# Changes to a helical minibinder against a GatB/YqeY domain protein

The target was a GatB/YqeY domain-containing protein from a Chloroflexota bacterium.

Target sequence: MGLKEQLSIDLKDAMRNKDSVKRTLLRTLMAEVRNAEIDKKSELDDAGIIGVLSKQSQQRKDSAEAFREAGRQDLVDVELGKSR

Starting binder: SEEEKEIKKKKKILRKKIKILEKMMDDVMKILDNGLKNAKKFSKEQLYSFIISFASNMERIANIEAELGKLLKKLKELEEEEEKLKKKKKKKKS

This is the structural model for those sequences.
């Protein structure tokens, strides 16, 4: 049984058991998988699902660097004031 | 002035909070990256558990990013307020 099939089964179980936290996590993850399948125009196997996670990780790394750059600009202003 | 001193104090506190949040986010991303590198070695149960943990940690990162955005906005507002005070001070002296 593949990861996609296991995720789908667990989503059904979360809905049956009214586990709203797990339901939301699984719905969000399955939506990301579906979006990737649309982009690829084919279904994803287990390796493809891991690829989705890797892409999400890279997107967050890029976002983190953007936040660091915004904060770094403020630190530059402080250093210039100190030197005066 | 007492206003400028208070603004600088507030800015220092915000920068400290921002640095803490950046560290937390970096630590979470390192954990996820290590899991991704080791995914080939996971049993089926470990891989599924990792995927659930990954999804949960993405929510943590999103929450940290939202807070960072708020703090950076506050920092920018204090910078603008400080600049206004500097312009007022120059006007009085001219």
């Amino acid at each position: 049984m593949g990861l996609k099939e296991q995720l789908s089964i667990d989503l059904k179980d979360a809905m049956r058991n009214k586990d709203s936290v797990k339901r939301t996590l699984l719905r969000t993850l399955m939506a990301e998988v579906r979006n990737a399948e649309i982009d690829k125009k084919s279904e994803l196997d287990d390796a493809g699902i891991i690829g989705v996670l890797s892409k999400q990780s890279q997107q967050r790394k890029d976002s983190a660097e953007a936040f660091r750059e915004a904060g770094r600009q403020d630190l530059v202003d402080v250093e210039l004031g100190k030197s005066r | 002035s007492e206003e400028e001193k208070e603004i600088k104090k507030k800015k220092k506190i915000l920068r400290k909070k921002i640095k803490i949040l950046e560290k937390m986010m970096d630590d979470v991303m390192k954990i996820l990256d290590n899991g991704l590198k080791n995914a080939k070695k996971f049993s089926k149960e470990q891989l599924y558990s990792f995927i659930i943990s990954f999804a949960s940690n993405m929510e943590r990162i999103a929450n940290i990013e939202a807070e960072l955005g708020k703090l950076l906005k506050k920092l920018k507002e204090l910078e603008e307020e400080e600049e206004k005070l500097k312009k007022k001070k120059k006007k009085k002296k001219s």

All structures and binding effects described here came from computational prediction, not from laboratory measurement.

## Trial 1: I51V and F54L

On the binder's second helix, Ile51 lay against target Leu3, and Phe54 against target Leu53 and Gln56. In the model, shrinking both made the binder less sticky than its parent, the starting design.

The binder shifted, with Val51 meeting target Leu29 and Leu53, and Leu54 keeping only Leu53. Lost bulk may have loosened the fit, but the two changes could not be separated.

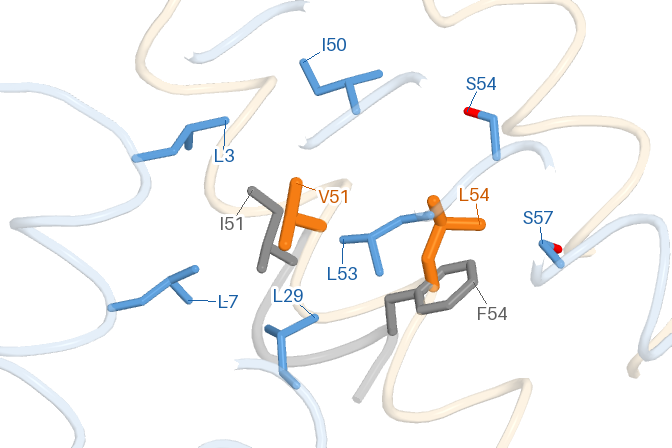
I51V and F54L near target Leu3, Leu29 and Leu53, with old side chains gray, new ones orange and target residues blue. In every panel, a dashed line is a polar contact in that particular model; some don't hold up in repeat predictions, and the text doesn't count them.

## Trial 2: E65A

Glu65, on the second helix, formed a salt bridge with target Arg60, hydrogen-bonded to Ser63 and rested on Phe67. Computed against the parent, alanine was strongly negative for binding.

The binder moved, and Ala65 reached only target Ala64. The position probably needed both the reach and the charge of glutamate.

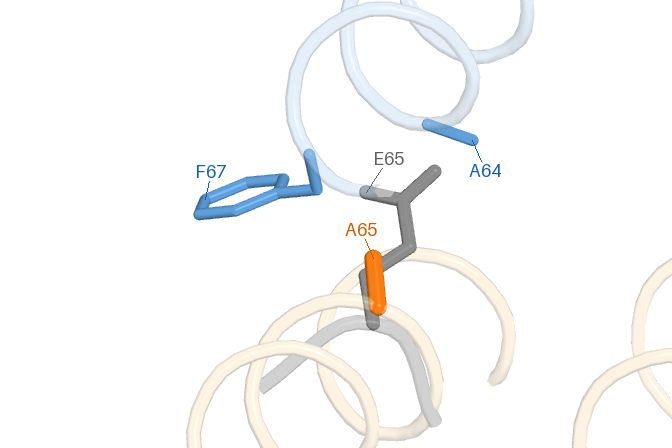
E65A near target Ala64 and Phe67, with the old binder laid onto the new pose.

## Trial 3: I52S

Binder Ile52 only grazed target Leu7 and Leu26. The I52S mutant was predicted to bind far less avidly than the parent.

Ser52 brushed target Gln6 and Asp10, while binder Lys44 and Leu47 lost their holds on target Met1 and Ile50. Such light direct contacts hardly explained the large penalty; isoleucine may have supported the surrounding hydrophobic packing.

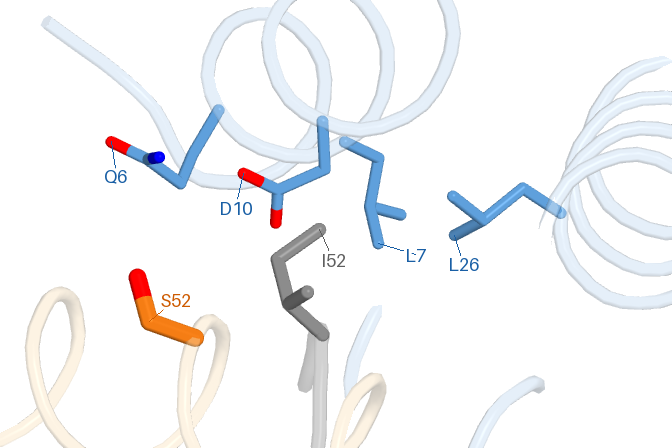
I52S near target Gln6, Leu7, Asp10 and Leu26.

## Trial 4: D26W

Asp26, on the first helix, paired with target Arg68. Tryptophan left the modelled binder about as sticky as before.

Trp26 spread over target Ala64, Glu65 and Arg68, and binder Glu22 took up a salt bridge to that arginine, which plausibly offset the loss. The parent was retained.

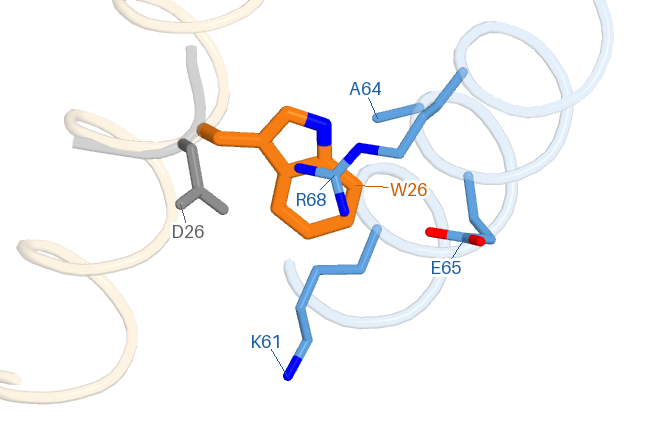
D26W near target Ala64, Glu65 and Arg68.

## Trial 5: F54H

This change replaced only Phe54, the binder's ring over target Leu53 and Gln56. The computed outcome was essentially flat for binding, and the parent stayed.

His54 still leaned on Leu53 and made hydrogen bonds to its backbone and to Gln56. A polar ring apparently served as well as a greasy one at this partly polar site.

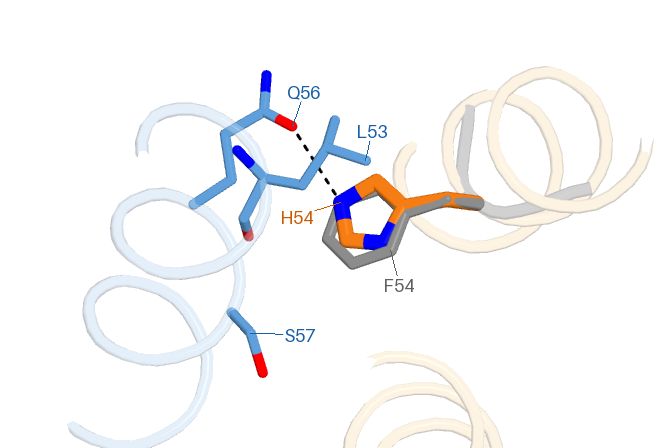
F54H near target Leu53, Gln56 and Ser57.

## Trial 6: L36A, E65M and L72F

Binder Leu36 covered target Leu53 and Ser54, Glu65 engaged Arg60, Ser63 and Phe67, and Leu72 touched Phe67 and Ala70. The triple mutant was expected to bind much less avidly than the parent.

Ala36 kept only target Ser54, Met65 lay on Ala64 and Phe67, and Phe72 met Phe67 and Gly71. Losing the Arg60 salt bridge echoed E65A, although any of the three changes could have contributed.

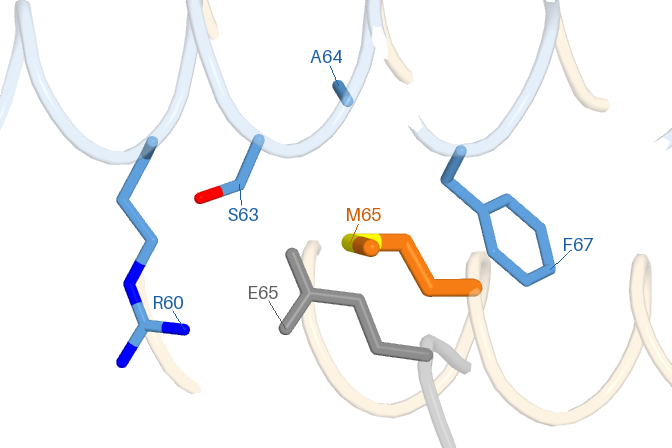
E65M near target Arg60, Ser63, Ala64 and Phe67.

## Trial 7: F54M

Methionine replaced the binder ring that spanned target Leu53 and Gln56. The change made the binder less sticky in the prediction.

Like leucine earlier, Met54 held Leu53 but missed Gln56, and binder Leu36 also slipped off Leu53. Since histidine had been tolerated, a flat ring reaching both residues seemed to matter more than hydrophobicity.

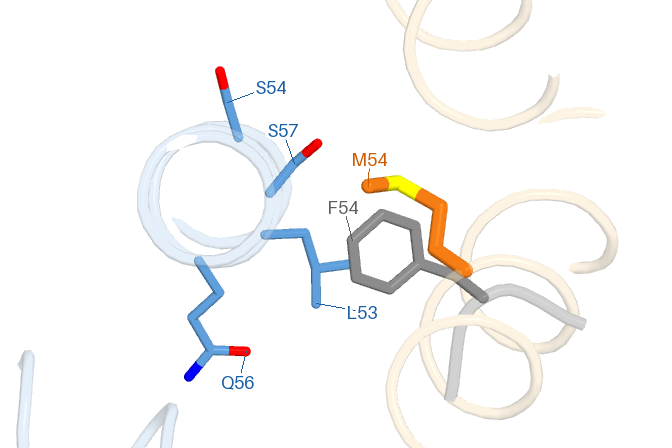
F54M near target Leu53, Gln56 and Ser57.

## Trial 8: M25H

Met25, on the first helix, rested on target Ala64. Against the parent, histidine was computed to be positive for binding, and this design became the new parent.

His25 reached target Arg60 as well as Ala64, and binder Met29 and Ile51 picked up Ser57 and Leu53. The wider packing probably outweighed losing the bonds from binder Asp26 to target Arg68 and from binder Glu65 to target Ser63.

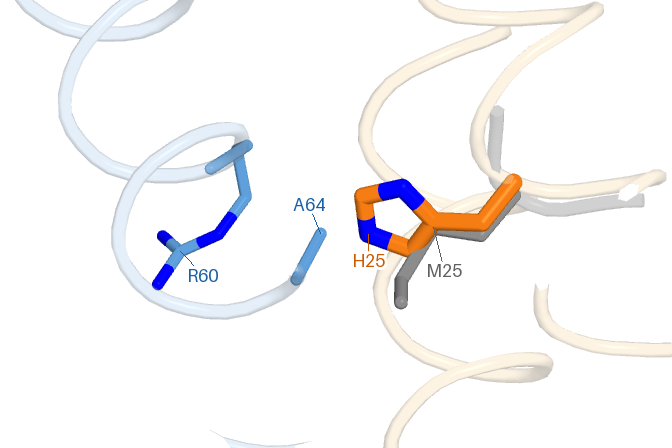
M25H near target Arg60 and Ala64.

## Trial 9: E80K

Glu80, far along the binder's second helix, had no persistent contact with the target. The E80K mutant was predicted to bind much as the parent did, and was not kept.

Lys80 found no partner either, so the charge reversal presumably lay too far from the target to matter. Binder Asp26 regained its salt bridge to target Arg68, without evident benefit.

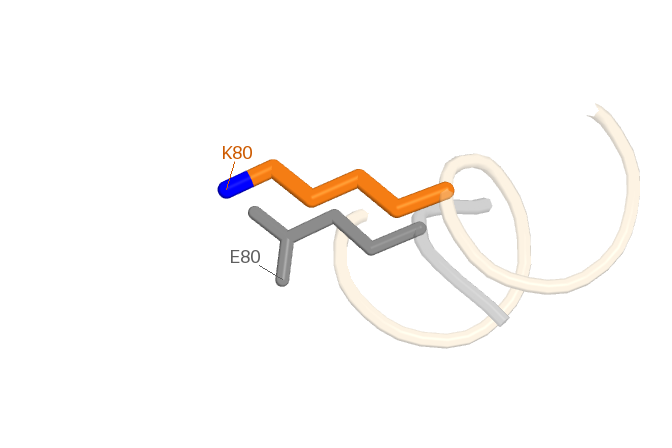
E80K, with no target residue close enough to be drawn.

## Trial 10: K11R, A39H and S56K

Binder Lys11, Ala39 and Ser56 only skimmed target Val78, Ile50 and Leu25, respectively. Together, the changes made the modelled binder stickier, and all three were carried forward.

Arg11 formed a salt bridge with target Asp74, His39 settled on Ile50, and Lys56 lay against Leu25. Larger side chains seemed to close gaps around the rim, though none could be credited individually.

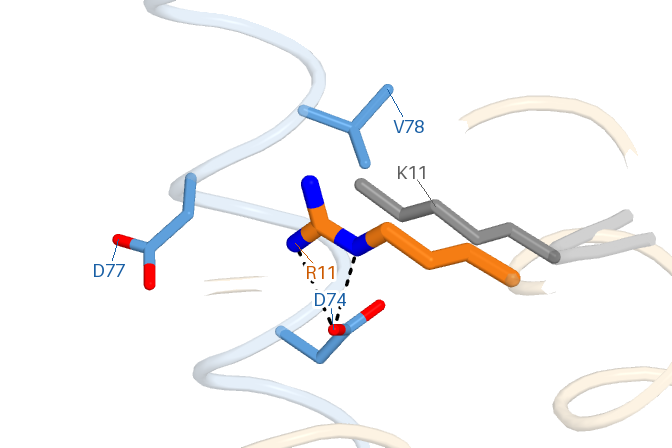
K11R near target Asp74, Asp77 and Val78.

## Trial 11: D33Q

Asp33, on the first helix, hydrogen-bonded to target Ser57 and paired with Lys61. The computed effect of glutamine on binding was roughly neutral, and the parent stood.

Gln33 made only glancing contact with either partner. The original bonds may have been worth little, as is common where water competes for polar groups.

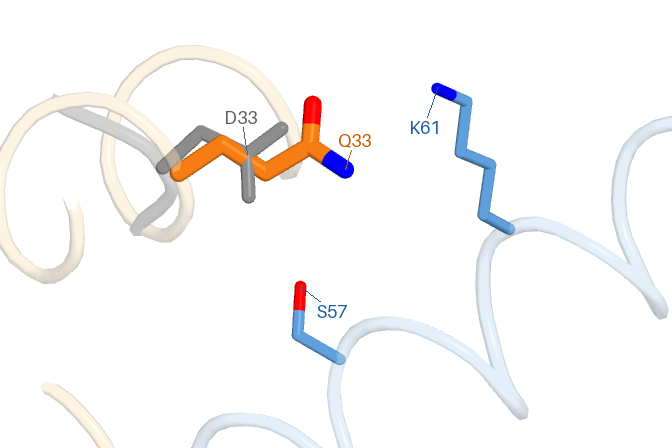
D33Q near target Ser57 and Lys61.

## Trial 12: Y48T and L72Q

Binder Tyr48 nestled among target Leu3, Gln6, Leu7 and Asp10, hydrogen-bonding to the aspartate, while Leu72 touched Phe67 and Ala70. The double mutant was expected to bind far less avidly than the parent.

Thr48 scarcely reached the tyrosine's partners, and Gln72 only brushed target Phe67 and Gly71. Stripping packing from both ends of the interface probably caused the drop, in unknown proportions.

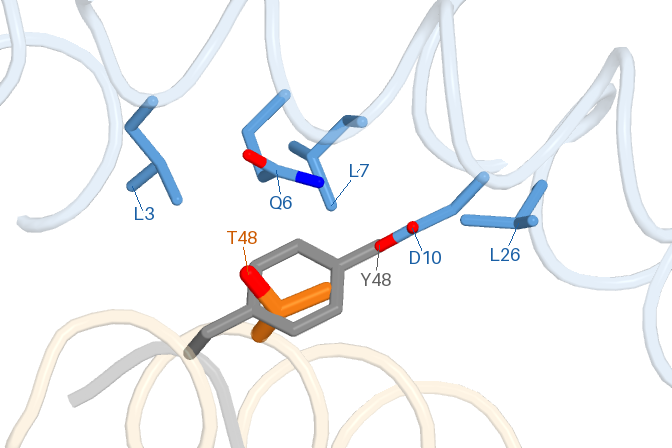
Y48T near target Leu3, Gln6, Leu7 and Asp10.

## Trial 13: Y48W

Tryptophan replaced binder Tyr48 in the same site, formed by target Leu3, Gln6, Leu7 and Asp10. The prediction was for a less sticky binder.

Trp48 preserved a hydrogen bond to Asp10 but lost Leu3, and binder Ile51 came off target Leu53. The hydrogen bond alone was apparently insufficient, with the larger ring fitting less well.

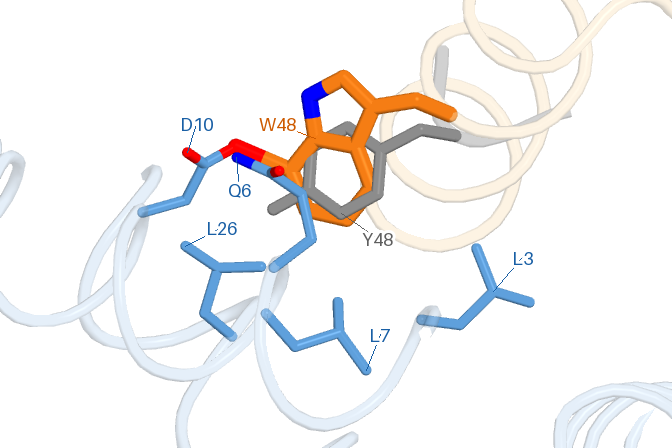
Y48W near target Leu3, Gln6, Leu7 and Asp10.

## Trial 14: L68R

Leu68, on the second helix, sat against target Phe67. Computed against the parent, arginine was negative for binding.

The new side chain kept that contact and added a hydrogen bond to the Phe67 backbone, but binder Arg11 and Arg15 lost their salt bridges to target Asp74. Extra positive charge near the target's own Arg68 may have unsettled this region.

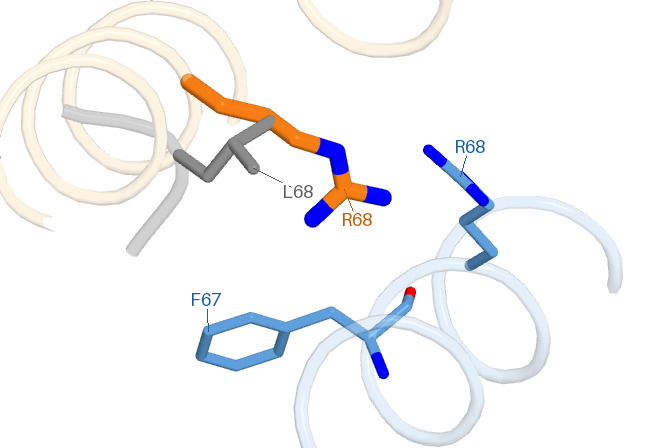
L68R near target Phe67 and Arg68.

## Trial 15: L68F

Phenylalanine was tried in place of the same binder leucine, beside target Phe67. The L68F mutant was expected to bind about as avidly as the parent, which was retained.

Phe68 maintained the contact, while binder Leu72 lost its own with Phe67. Either hydrophobic residue seemed adequate, with the ring merely redistributing the packing.

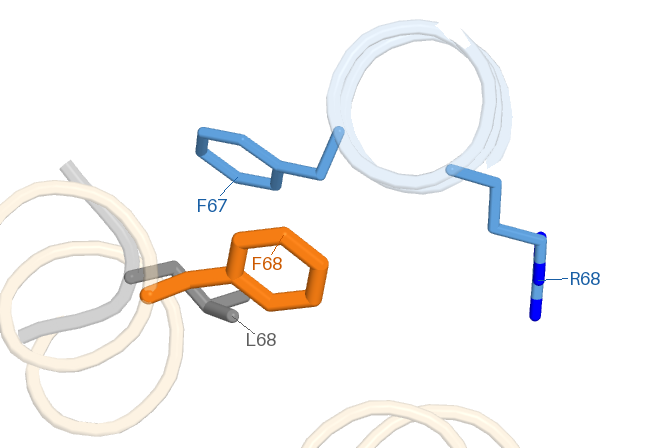
L68F near target Phe67 and Arg68.

## Trial 16: F54V and E65D

Binder Phe54 spanned target Leu53 and Gln56, and Glu65 lay along Arg60 and Phe67, forming a salt bridge with the arginine. Shortening both left the modelled binder less sticky.

Val54 missed Gln56, as leucine and methionine had. Asp65 preserved the salt bridge and the Phe67 contact, but neither it nor binder Met58 still lay along Arg60. Either loss of reach could have been responsible.

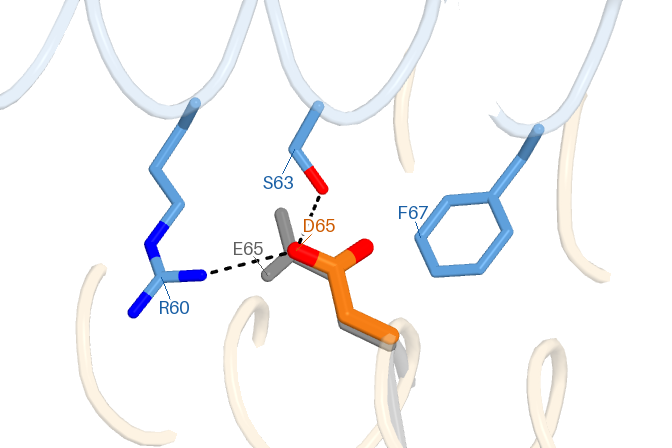
E65D near target Arg60, Ser63 and Phe67.

## Trial 17: E22K

Glu22, on the first helix, rested against target Arg68. Reversing its charge was computed to be negative for binding.

Lys22 left the arginine and only grazed target Phe67 and Gly71, while binder His25 lost Arg60. Repulsion from this basic stretch of the target was a likely cause.

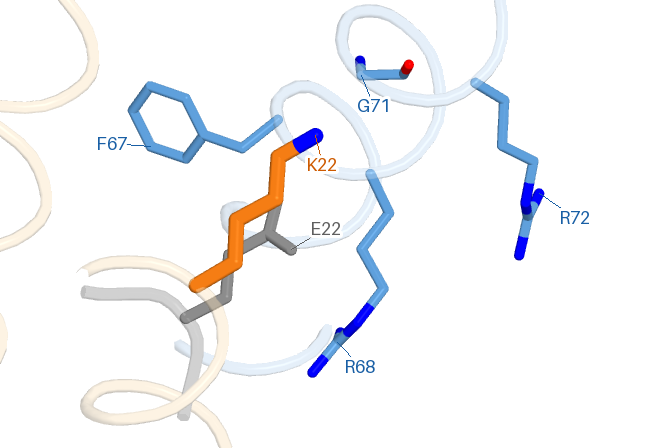
E22K near target Phe67, Arg68, Gly71 and Arg72.

## Trial 18: I51V and E79S

Binder Ile51 touched target Leu3 and Leu53, while Glu79 sat close to the like charges of target Asp74 and Asp77. The double mutant was predicted to bind more avidly and became the parent.

Val51 retained both leucines, and Ser79 hydrogen-bonded to Asp74. Relief of repulsion was a plausible explanation, although neither change was tested alone. Valine's presence here also suggested that F54L had been the costlier change in trial 1.

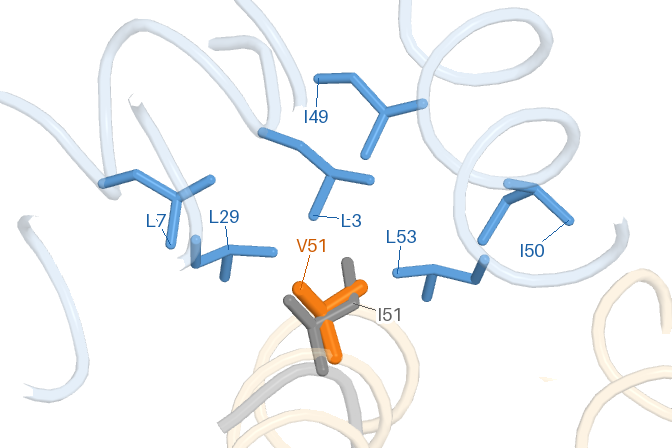
I51V near target Leu3, Leu29, Ile50 and Leu53.

## Trial 19: L47F, Y48F and F50I

Binder Leu47 touched target Leu3 and Ile50, Tyr48 occupied its site beside Asp10, and Phe50 just brushed Leu53. In the model, the three changes made the binder much less sticky.

Phe47 added target Asp46 to its contacts, but Ile50 of the binder found no lasting partner. Phe48, lacking a hydroxyl, lost the Asp10 hydrogen bond and also left target Leu3 and Leu7. That matched the other tyrosine replacements in suggesting a demanding site, without isolating the cause.

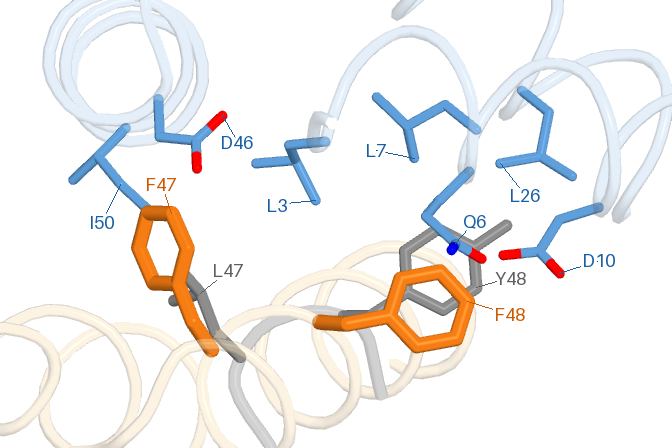
Y48F and L47F near target Leu3, Leu7, Asp10, Asp46 and Ile50.

## The best design

The best design came from trial 18 and carried K11R, M25H, A39H, I51V, S56K and E79S. It was predicted to bind far better than the starting design, with a confidently modelled interface.

Final binder: SEEEKEIKKKRKILRKKIKILEKMHDDVMKILDNGLKNHKKFSKEQLYSFVISFAKNMERIANIEAELGKLLKKLKELSEEEEKLKKKKKKKKS

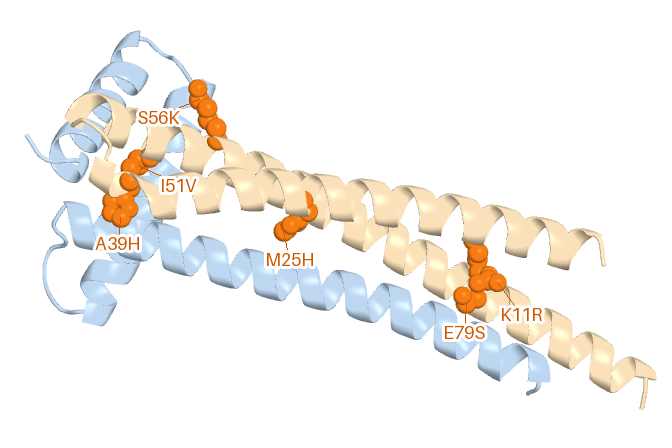
The whole final complex, with the target pale blue, the binder pale orange and side chains that differ from the start as orange spheres.

## What this target wants from a binder

The predictions favored three anchors on the binder's second helix. Tyrosine at 48 combined packing on target Leu3 and Leu7 with a hydrogen bond to Asp10. A ring at 54, phenylalanine or histidine, spanned target Leu53 and Gln56. Glutamate at 65 supplied charge and reach for target Arg60.

Around these, the models favored isoleucine over serine at 52, a hydrophobic residue at 68 against target Phe67, and histidine at 25 against target Arg60 and Ala64. Arg11, His39 and Lys56 helped as a group at the rim, although Arg11 ended up on target Val78 rather than paired with Asp74. Val51 and Ser79 helped as a pair, with the serine offering target Asp74 a neutral partner. Binder positions 26, 33 and 80 tolerated the changes tried.

The predictions argued against shortening the anchors, enlarging Tyr48, or placing positive charge at binder positions 22 and 68, near target Arg68. They also suggested avoiding acidic side chains beside target Asp74 and Asp77.